Designing a minibinder against a bacterial 2Fe-2S ferredoxin-type domain

The target is a bacterial protein with a 2Fe-2S ferredoxin-type domain. Its binding site is a hydrophobic patch formed by I20, L23, L63, V64, L65 and V67, bordered by the polar R21, D57, Q68 and R72.

Target sequence: MNTSVSITINGIAYERSIPIRMLLVDFIRYEAGLTGTHVGCTFEGACGACTVHLDGDAIKSCLVLAVQCDGRWITTVEGLAEGSELHPLQIAFNEHHALQCGYCTSGLLMTGVDLIEKDSELNEEKVRHGITGNLCRCAGYSNIVDAILSVARARTHEEEV

Starting binder: PNLSEEEYEDLEYMIRMFLRAVENGIFKSPEEQRAHLKVFIKLFGLDEEEVEELVEEVYARLQ

Folding the sequences together gives this model.
């Protein structure tokens, strides 16, 4: 059975007739053509490589059907940049050498941005807890944690000014 | 529910995916969970009670 959906991804509305069983991650990759979102754990939600934002909340896109997102707003890793300007966390991942193979990077970025947006008092323990759902076999978690904390601290200082 | 066998099989699959999402903490509030269940109401022409009964039935089978 097919149905029509309208899903906004990175500010662009995608209207499609899709099978009702289609996963959100497959809609993102194949209907929208946005391949920065990955699946590494056979759709069980264990690795977090499929993490995107749904209406401002980090979610694993392999656990949600596309029809459940009709009329809703998705942000993917491609949408973190504002025009040609990278998100501060993307810059911080590079500066802290948190990027190794890139496969897990999109999910960790999306999780990290959500943590920064939702908690004004992030510390190392909170960050380590918040990324437990994102597996990375290539990079040391210390570099990833440091990158996330560096952005969280800079944002707190910016808000005071 | 007045569903064909095919419609029932599709709905059951979608309910299994919903329950997996609940178990994985995808939904941040009871309001968000209800919003996702309303998708099934609209797609299959059911009412809220019918959807809730089917969710409970599928949940019981997964135990």
């Amino acid at each position: 059975m097919n149905t029509s959906v309208s899903i906004t991804i990175n500010g662009i509305a995608y209207e499609r007739s899709i099978p009702i069983r289609m996963l959100l991650v497959d809609f993102i990759r194949y209907e929208a053509g946005l391949t920065g979102t990955h699946v590494g754990c056979t759709f069980e939600g264990a690795c977090g490589a499929c993490t995107v934002h749904l209406d401002g909340d980090a979610i694993k896109s392999c656990l949600v059907l596309a029809v459940q997102c009709d009329g809703r707003w998705i942000t993917t890793v491609e949408g973190l940049a504002e025009g040609s300007e990278l998100h501060p966390l993307q810059i911080a991942f590079n500066e802290h050498h948190a990027l190794q193979c890139g496969y897990c990077t999109s999910g960790l970025l999306m999780t990290g941005v959500d943590l920064i947006e939702k908690d004004s008092e992030l510390n190392e323990e909170k960050v380590r807890h918040g990324i437990t759902g994102n597996l990375c076999r290539c990079a040391g978690y210390s570099n990833i944690v440091d990158a996330i904390l560096s952005v969280a601290r800079a944002r707190t200082h910016e808000e005071e000014v | 529910p007045n569903l064909s066998e095919e419609e029932y099989e599709d709905l059951e699959y979608m309910i299994r995916m919903f329950l997996r999402a609940v178990e994985n903490g995808i939904f941040k509030s009871p309001e968000e969970q209800r919003a996702h269940l309303k998708v099934f109401i609209k797609l299959f022409g059911l009412d809220e009670e019918e959807v809730e009964e089917l969710v409970e039935e599928v949940y019981a089978r997964l135990q």

The 63-residue binder meets this site with its first two helices and the loop between them. All structures and effects here come from computation, with no experimental measurement. Each mutant is made from the current lead, initially the starting binder, and compared with it. Mutated positions always belong to the binder.

The first mutant has K to H at position 28 and L to R at position 43. K28 lies against target D57, and L43 against target T3 and V67. The pair ranks worse. H28 hydrogen-bonds to D57 and R43 to T3, but binder V39 loses touch with V67. A charge in this hydrophobic corner may be costly, though either mutation could be responsible.

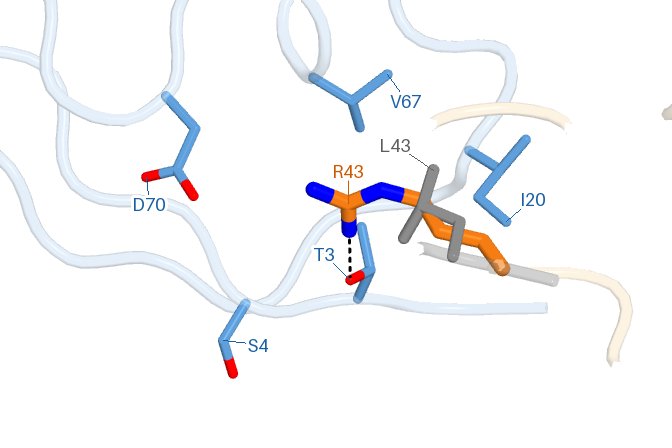
L43R near target T3, I20 and V67, with the old side chain gray, the new one orange and target residues blue. Here and below, any dashes link polar atoms that lie close in one sampled model; a bond that most other predictions lack is treated as absent in the text.

Next come H to W at position 36 and F to Y at position 40, in helix 2. H36 hydrogen-bonds to target Q68, which F40 only grazes. The ranking is essentially unchanged. W36 covers target V64 and Q68, while the Y40 hydroxyl takes over the hydrogen bond, so the gains and losses may cancel.

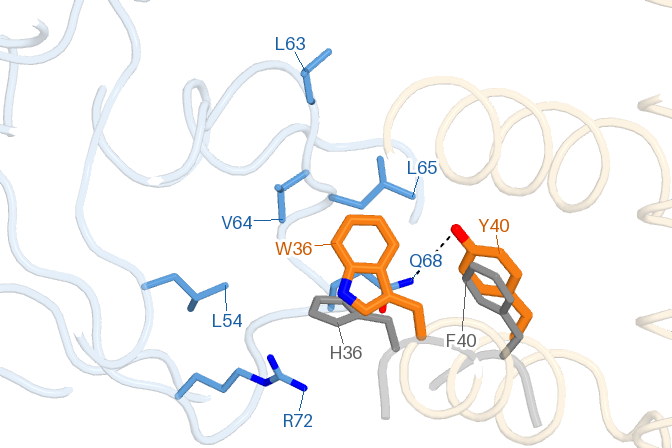
H36W and F40Y with target V64, L65 and Q68.

Another mutant combines Y to N at position 13 with L to F at position 43. Y13 rests on target R21, and L43 on target T3 and V67. This is predicted to be damaging. No reliable binding pose emerges, so I can only suggest that asparagine covers too little of R21 or that the ring is too bulky at 43.

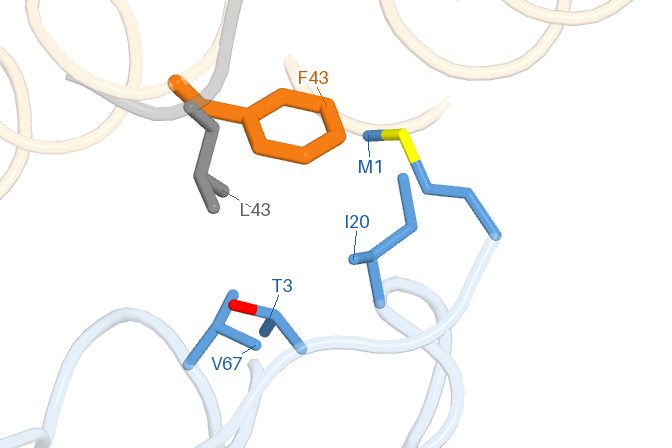
L43F, overlaid on the earlier design's pose, near target T3, I20 and V67.

Now take Y to I at position 13 and M to Q at position 17, in helix 1, where Y13 contacts target R21 and M17 contacts target L63 and L65. The modelled interaction gets stronger, and this becomes the current lead. I13 stays against R21. Q17 keeps both leucine contacts, reaches target L23 and hydrogen-bonds to the backbone of target C62. Binder A21 also settles against L63. The fuller fit may explain the gain, but neither mutation is tested alone.

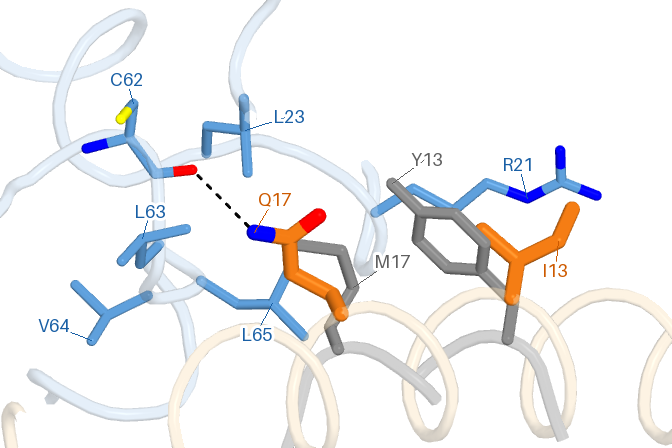
M17Q and Y13I with target R21, L23, C62, L63 and L65.

The following mutant has E to Q at position 9, which brushes target R21, and Q to N at position 17, which spans target L23, C62, L63 and L65. It is predicted to be tolerated, with no gain. Q9 has no lasting contact and the shorter N17 keeps only L65. The contacts don't explain why that costs so little.

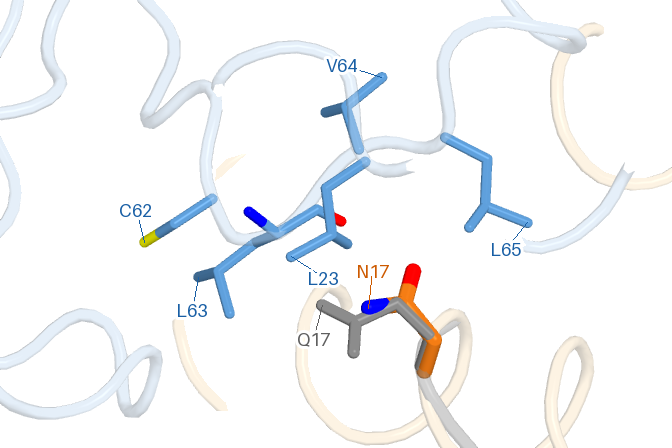
Q17N with target L23, C62, L63 and L65.

E to D at position 7 is paired with D to V at position 10. E7 has no stable partner, while D10 touches target I20 and forms a salt bridge with target R21. The mutations are expected to reduce affinity. V10 still meets I20 but cannot pair with the arginine, and D7 only skims target M1. The missing salt bridge is the likeliest cause.

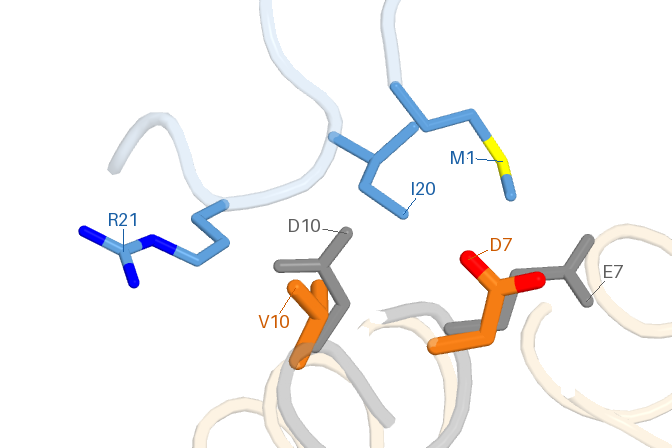
D10V and E7D with target M1, I20 and R21.

Then come Q to I at position 17 and A to R at position 35. Q17 lies among the target's leucines and bonds to its C62 backbone, while A35, in helix 2, makes no regular contact. This mutant ranks better and is the new current lead. I17 gives up the hydrogen bond and L65 but sits against L23 and L63. R35 lies along target R72 despite their like charges. A nonpolar side chain plausibly suits the leucines, although R35 may contribute too.

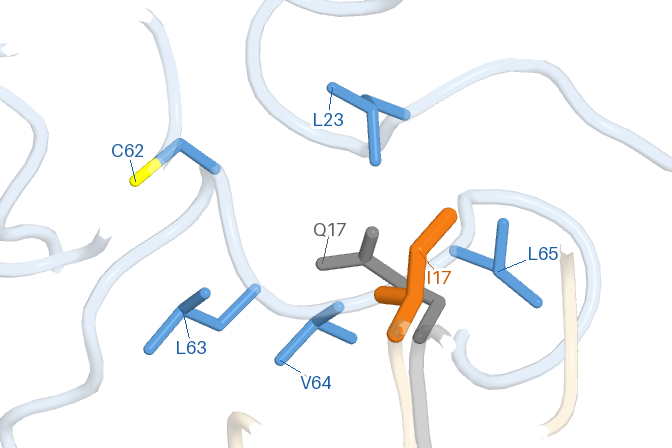
Q17I with target L23, C62, L63 and L65.

In helix 2, the next mutations are F to L at position 40, now touching target L65, and L to I at position 43, touching target T3 and V67. The modelled interaction stays about the same. L40 hardly reaches L65, while I43 contacts target I20 and V67. A similarly sized aliphatic residue seems acceptable at 43.

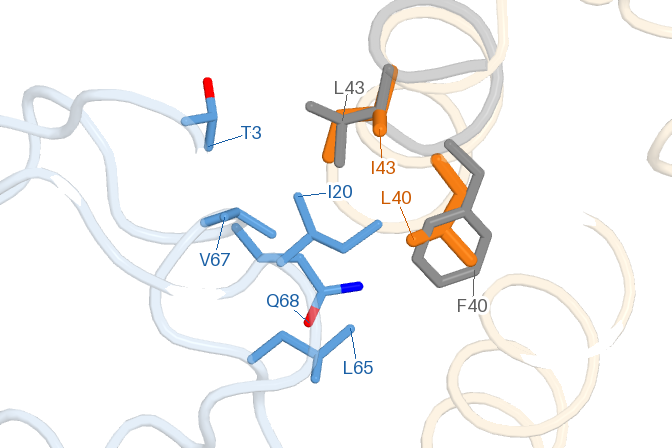
L43I and F40L with target I20, L65, V67 and Q68.

Consider E to K at position 6 with L to Y at position 43. E6 just reaches target M1, and L43 sits by target T3 and V67. The result ranks far worse. K6 brings positive charge near target R21, and Y43 spreads across target M1, T3, I20 and V67, while binder D10 loses its nonpolar contacts with I20 and R21. Repulsion, a ring that displaces the binder, or both could be at work.

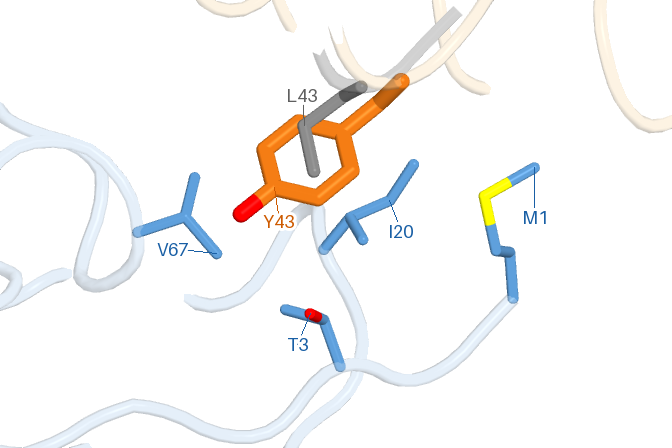
L43Y with target M1, T3, I20 and V67.

I to Y at position 13 restores the original residue, alongside I to V at position 26 in the loop. I13 touches target R21, and I26 touches target K60 and L63. This is predicted to be advantageous, and the current lead now carries both. Y13 lies against R21, which also hydrogen-bonds to the backbone of binder E9. V26 trades K60 for target I59, perhaps a better match for a nonpolar side chain, but the two effects cannot be separated.

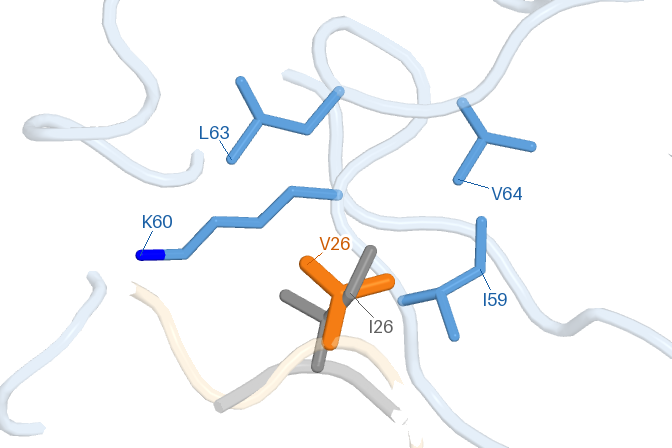
I26V with target I59, K60 and L63.

The next mutant has A to G at position 21 and K to P at position 28. A21 contacts target L63, while K28 contacts target D57 and hydrogen-bonds to the backbone of target A58. The modelled interaction weakens. G21 almost loses L63, and P28 keeps D57 but not the hydrogen bond. Either loss could matter, and glycine may also loosen the helix.

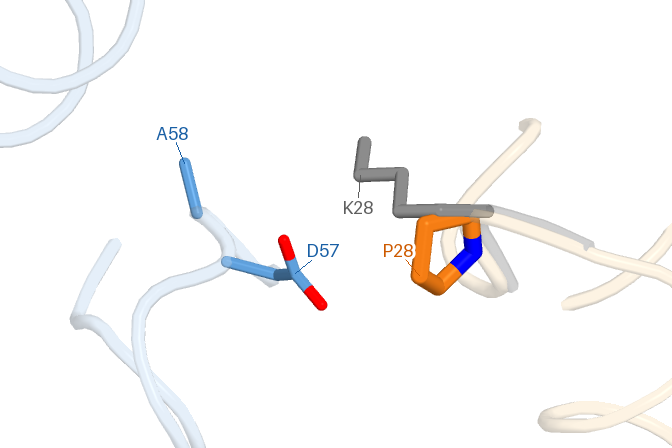
K28P with target D57 and A58.

N to H at position 24 comes with R to K at position 61. N24 touches target L63, whereas R61, in helix 3, has no steady partner. The mutant ranks level with the current lead. H24 keeps L63, meets target G45 and bonds to the backbone of target E44, and K61 stays unengaged. Binder E9 loses its bond to target R21, possibly offsetting the additions.

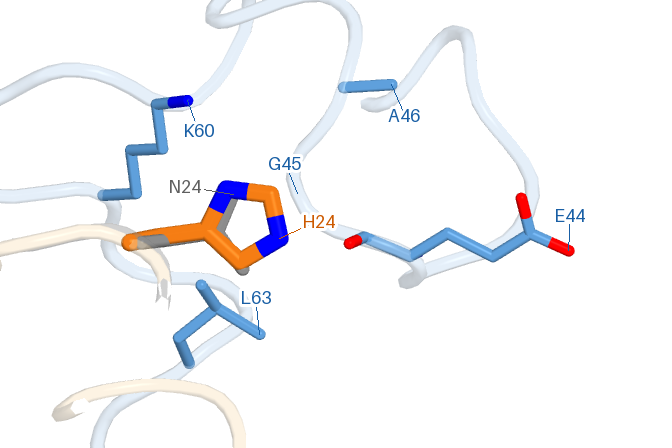
N24H with target E44, G45 and L63.

N to H at position 24, beside target L63, is also tried with L to V at position 62, which is off the interface. No real change is predicted. The same contacts appear and disappear, suggesting that histidine is simply an equivalent option here.

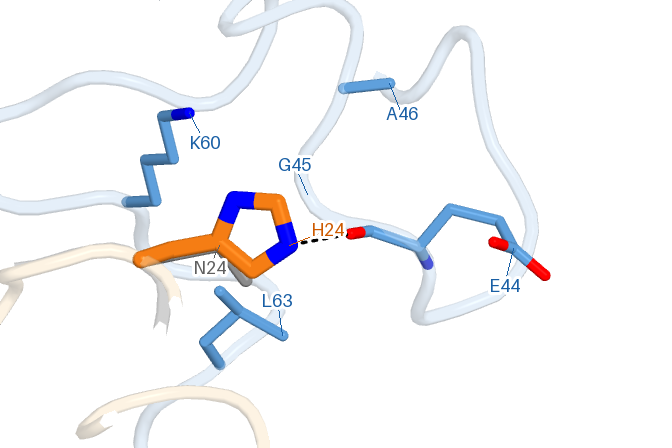
N24H with target E44, G45, K60 and L63.

Next are E to D at position 9 and D to S at position 47. E9 bonds to target R21 through its backbone, and the loop residue D47 has no consistent contact. These are expected neither to help nor to hurt. D9 keeps the bond, which needs no particular side chain, and S47 remains uninvolved.

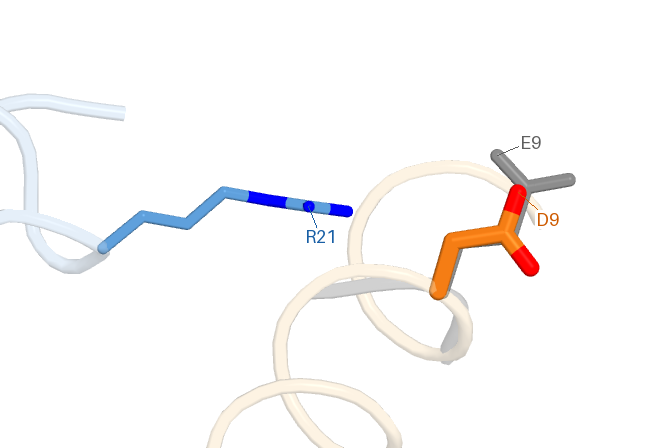
E9D with target R21.

Another mutant joins N to T at position 24 and F to Y at position 40, where the old residues touch target L63 and L65 respectively. It ranks worse. T24 keeps L63, but binder A21 loses it, and Y40 exchanges L65 for a hydrogen bond to target Q68. Since Y40 is tolerated in an earlier pairing, the branched threonine may be disturbing the fit around L63.

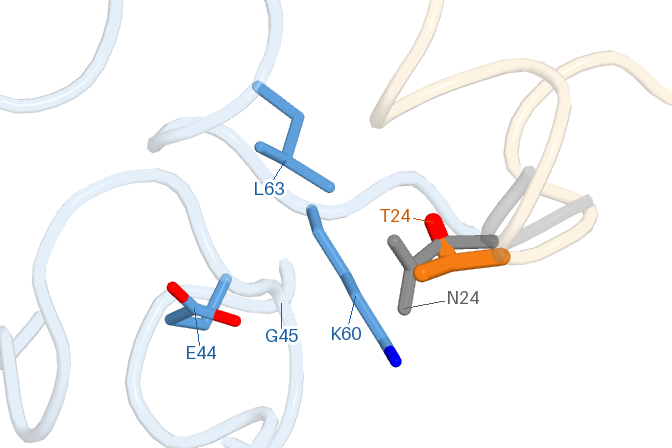
N24T with target E44, G45, K60 and L63.

E to A at position 9 is combined with K to R at position 28. E9 makes its backbone bond to target R21, and K28 engages target D57 and A58. The pair is predicted to be tolerated, without improvement. Those contacts all survive. R28 adds a salt bridge to target D114 but also approaches target K118, so attraction and repulsion may balance.

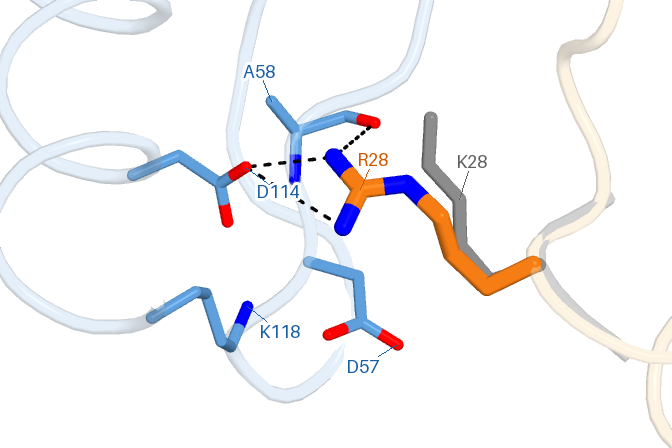
K28R with target D57, A58, D114 and K118.

K to R at position 28, by target D57 and A58, returns with F to P at position 44, which rests on target I20. This is expected to hurt greatly, and the model finds no dependable pose. Because R28 is tolerated in the previous mutant, proline is the likely cause: it removes the aromatic ring and probably distorts helix 2.

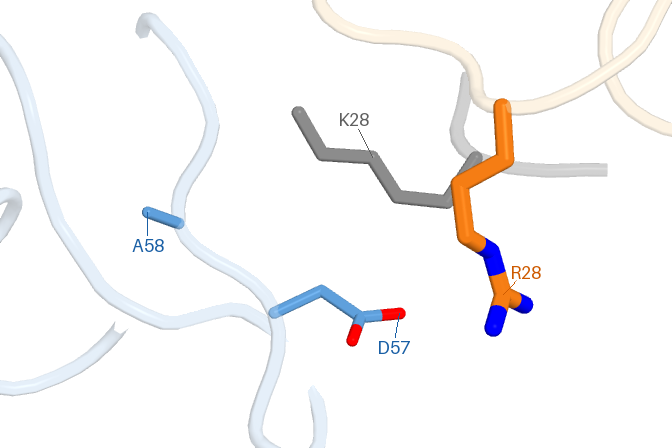
K28R, overlaid on the earlier design's pose, near target D57 and A58.

Take A to I at position 21 and F to Q at position 40, which contact target L63 and L65 respectively. A large drop in affinity is predicted, with no trustworthy pose to inspect. Isoleucine may crowd L63, and glutamine may suit the nonpolar surroundings of position 40 poorly.

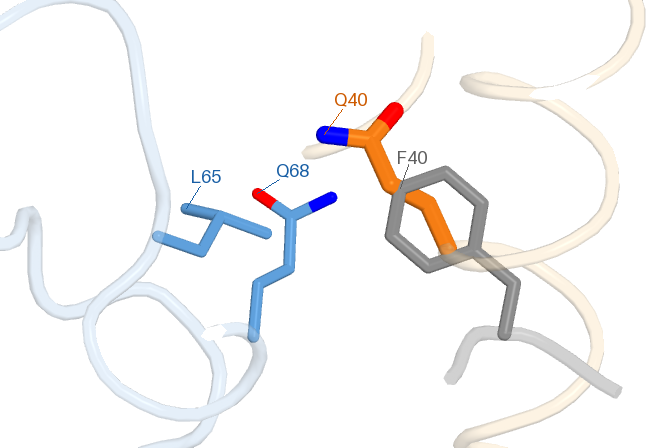
F40Q with target L65 and Q68.

A to L at position 21 is paired with E to G at position 32. A21 sits against target L63, and E32, in helix 2, forms a salt bridge with target R72. The modelled interaction gets much weaker. L21 reaches target I59, L63 and V64, but binder V26 loses L63 and binder K28 loses target D57 and A58. The leucine may be wedging the loop away, while G32 also forfeits the salt bridge.

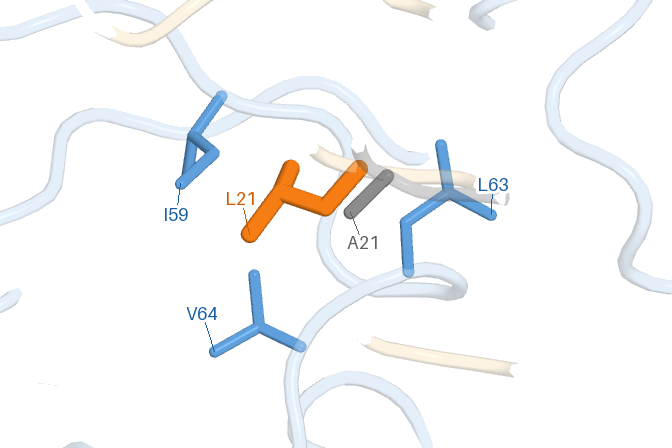
A21L with target I59, L63 and V64.

The overall best design carries M to I at position 17, I to V at position 26 and A to R at position 35, with tyrosine back at 13. It ranks far better than the start, and its interface is confidently predicted.

Final binder: PNLSEEEYEDLEYMIRIFLRAVENGVFKSPEEQRRHLKVFIKLFGLDEEEVEELVEEVYARLQ

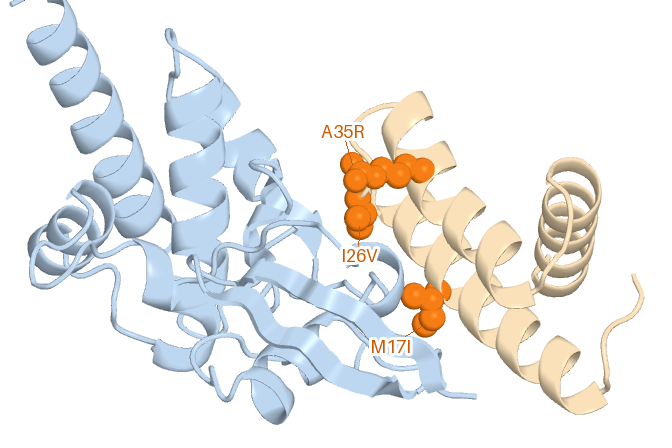
The final complex, with the target pale blue, the binder pale orange and side chains that differ from the start as orange spheres.

For this target, the predictions favor close-fitting nonpolar side chains over the central patch. Binder I17, A21 and V26 surround target L63, while M14, V39, F40, L43 and F44 cover target I20, L65 and V67. Position 21 appears to need alanine, and position 43 leucine or isoleucine. Position 17 accepts polar residues, though the best design has isoleucine, and tyrosine or isoleucine at 13 covers target R21.

At the rim, the predictions favor acids at binder positions 10 and 32, facing target R21 and R72, lysine or arginine at 28 near target D57, and asparagine or histidine at 24. Binder R20 and H36 add hydrogen bonds, while the side chain at 9 matters little. With the caution that every mutation comes in a pair, they argue against aromatics or arginine at 43, glycine or bulky residues at 21, proline at 28 or 44, glutamine at 40, and positive charge at 6 beside target R21.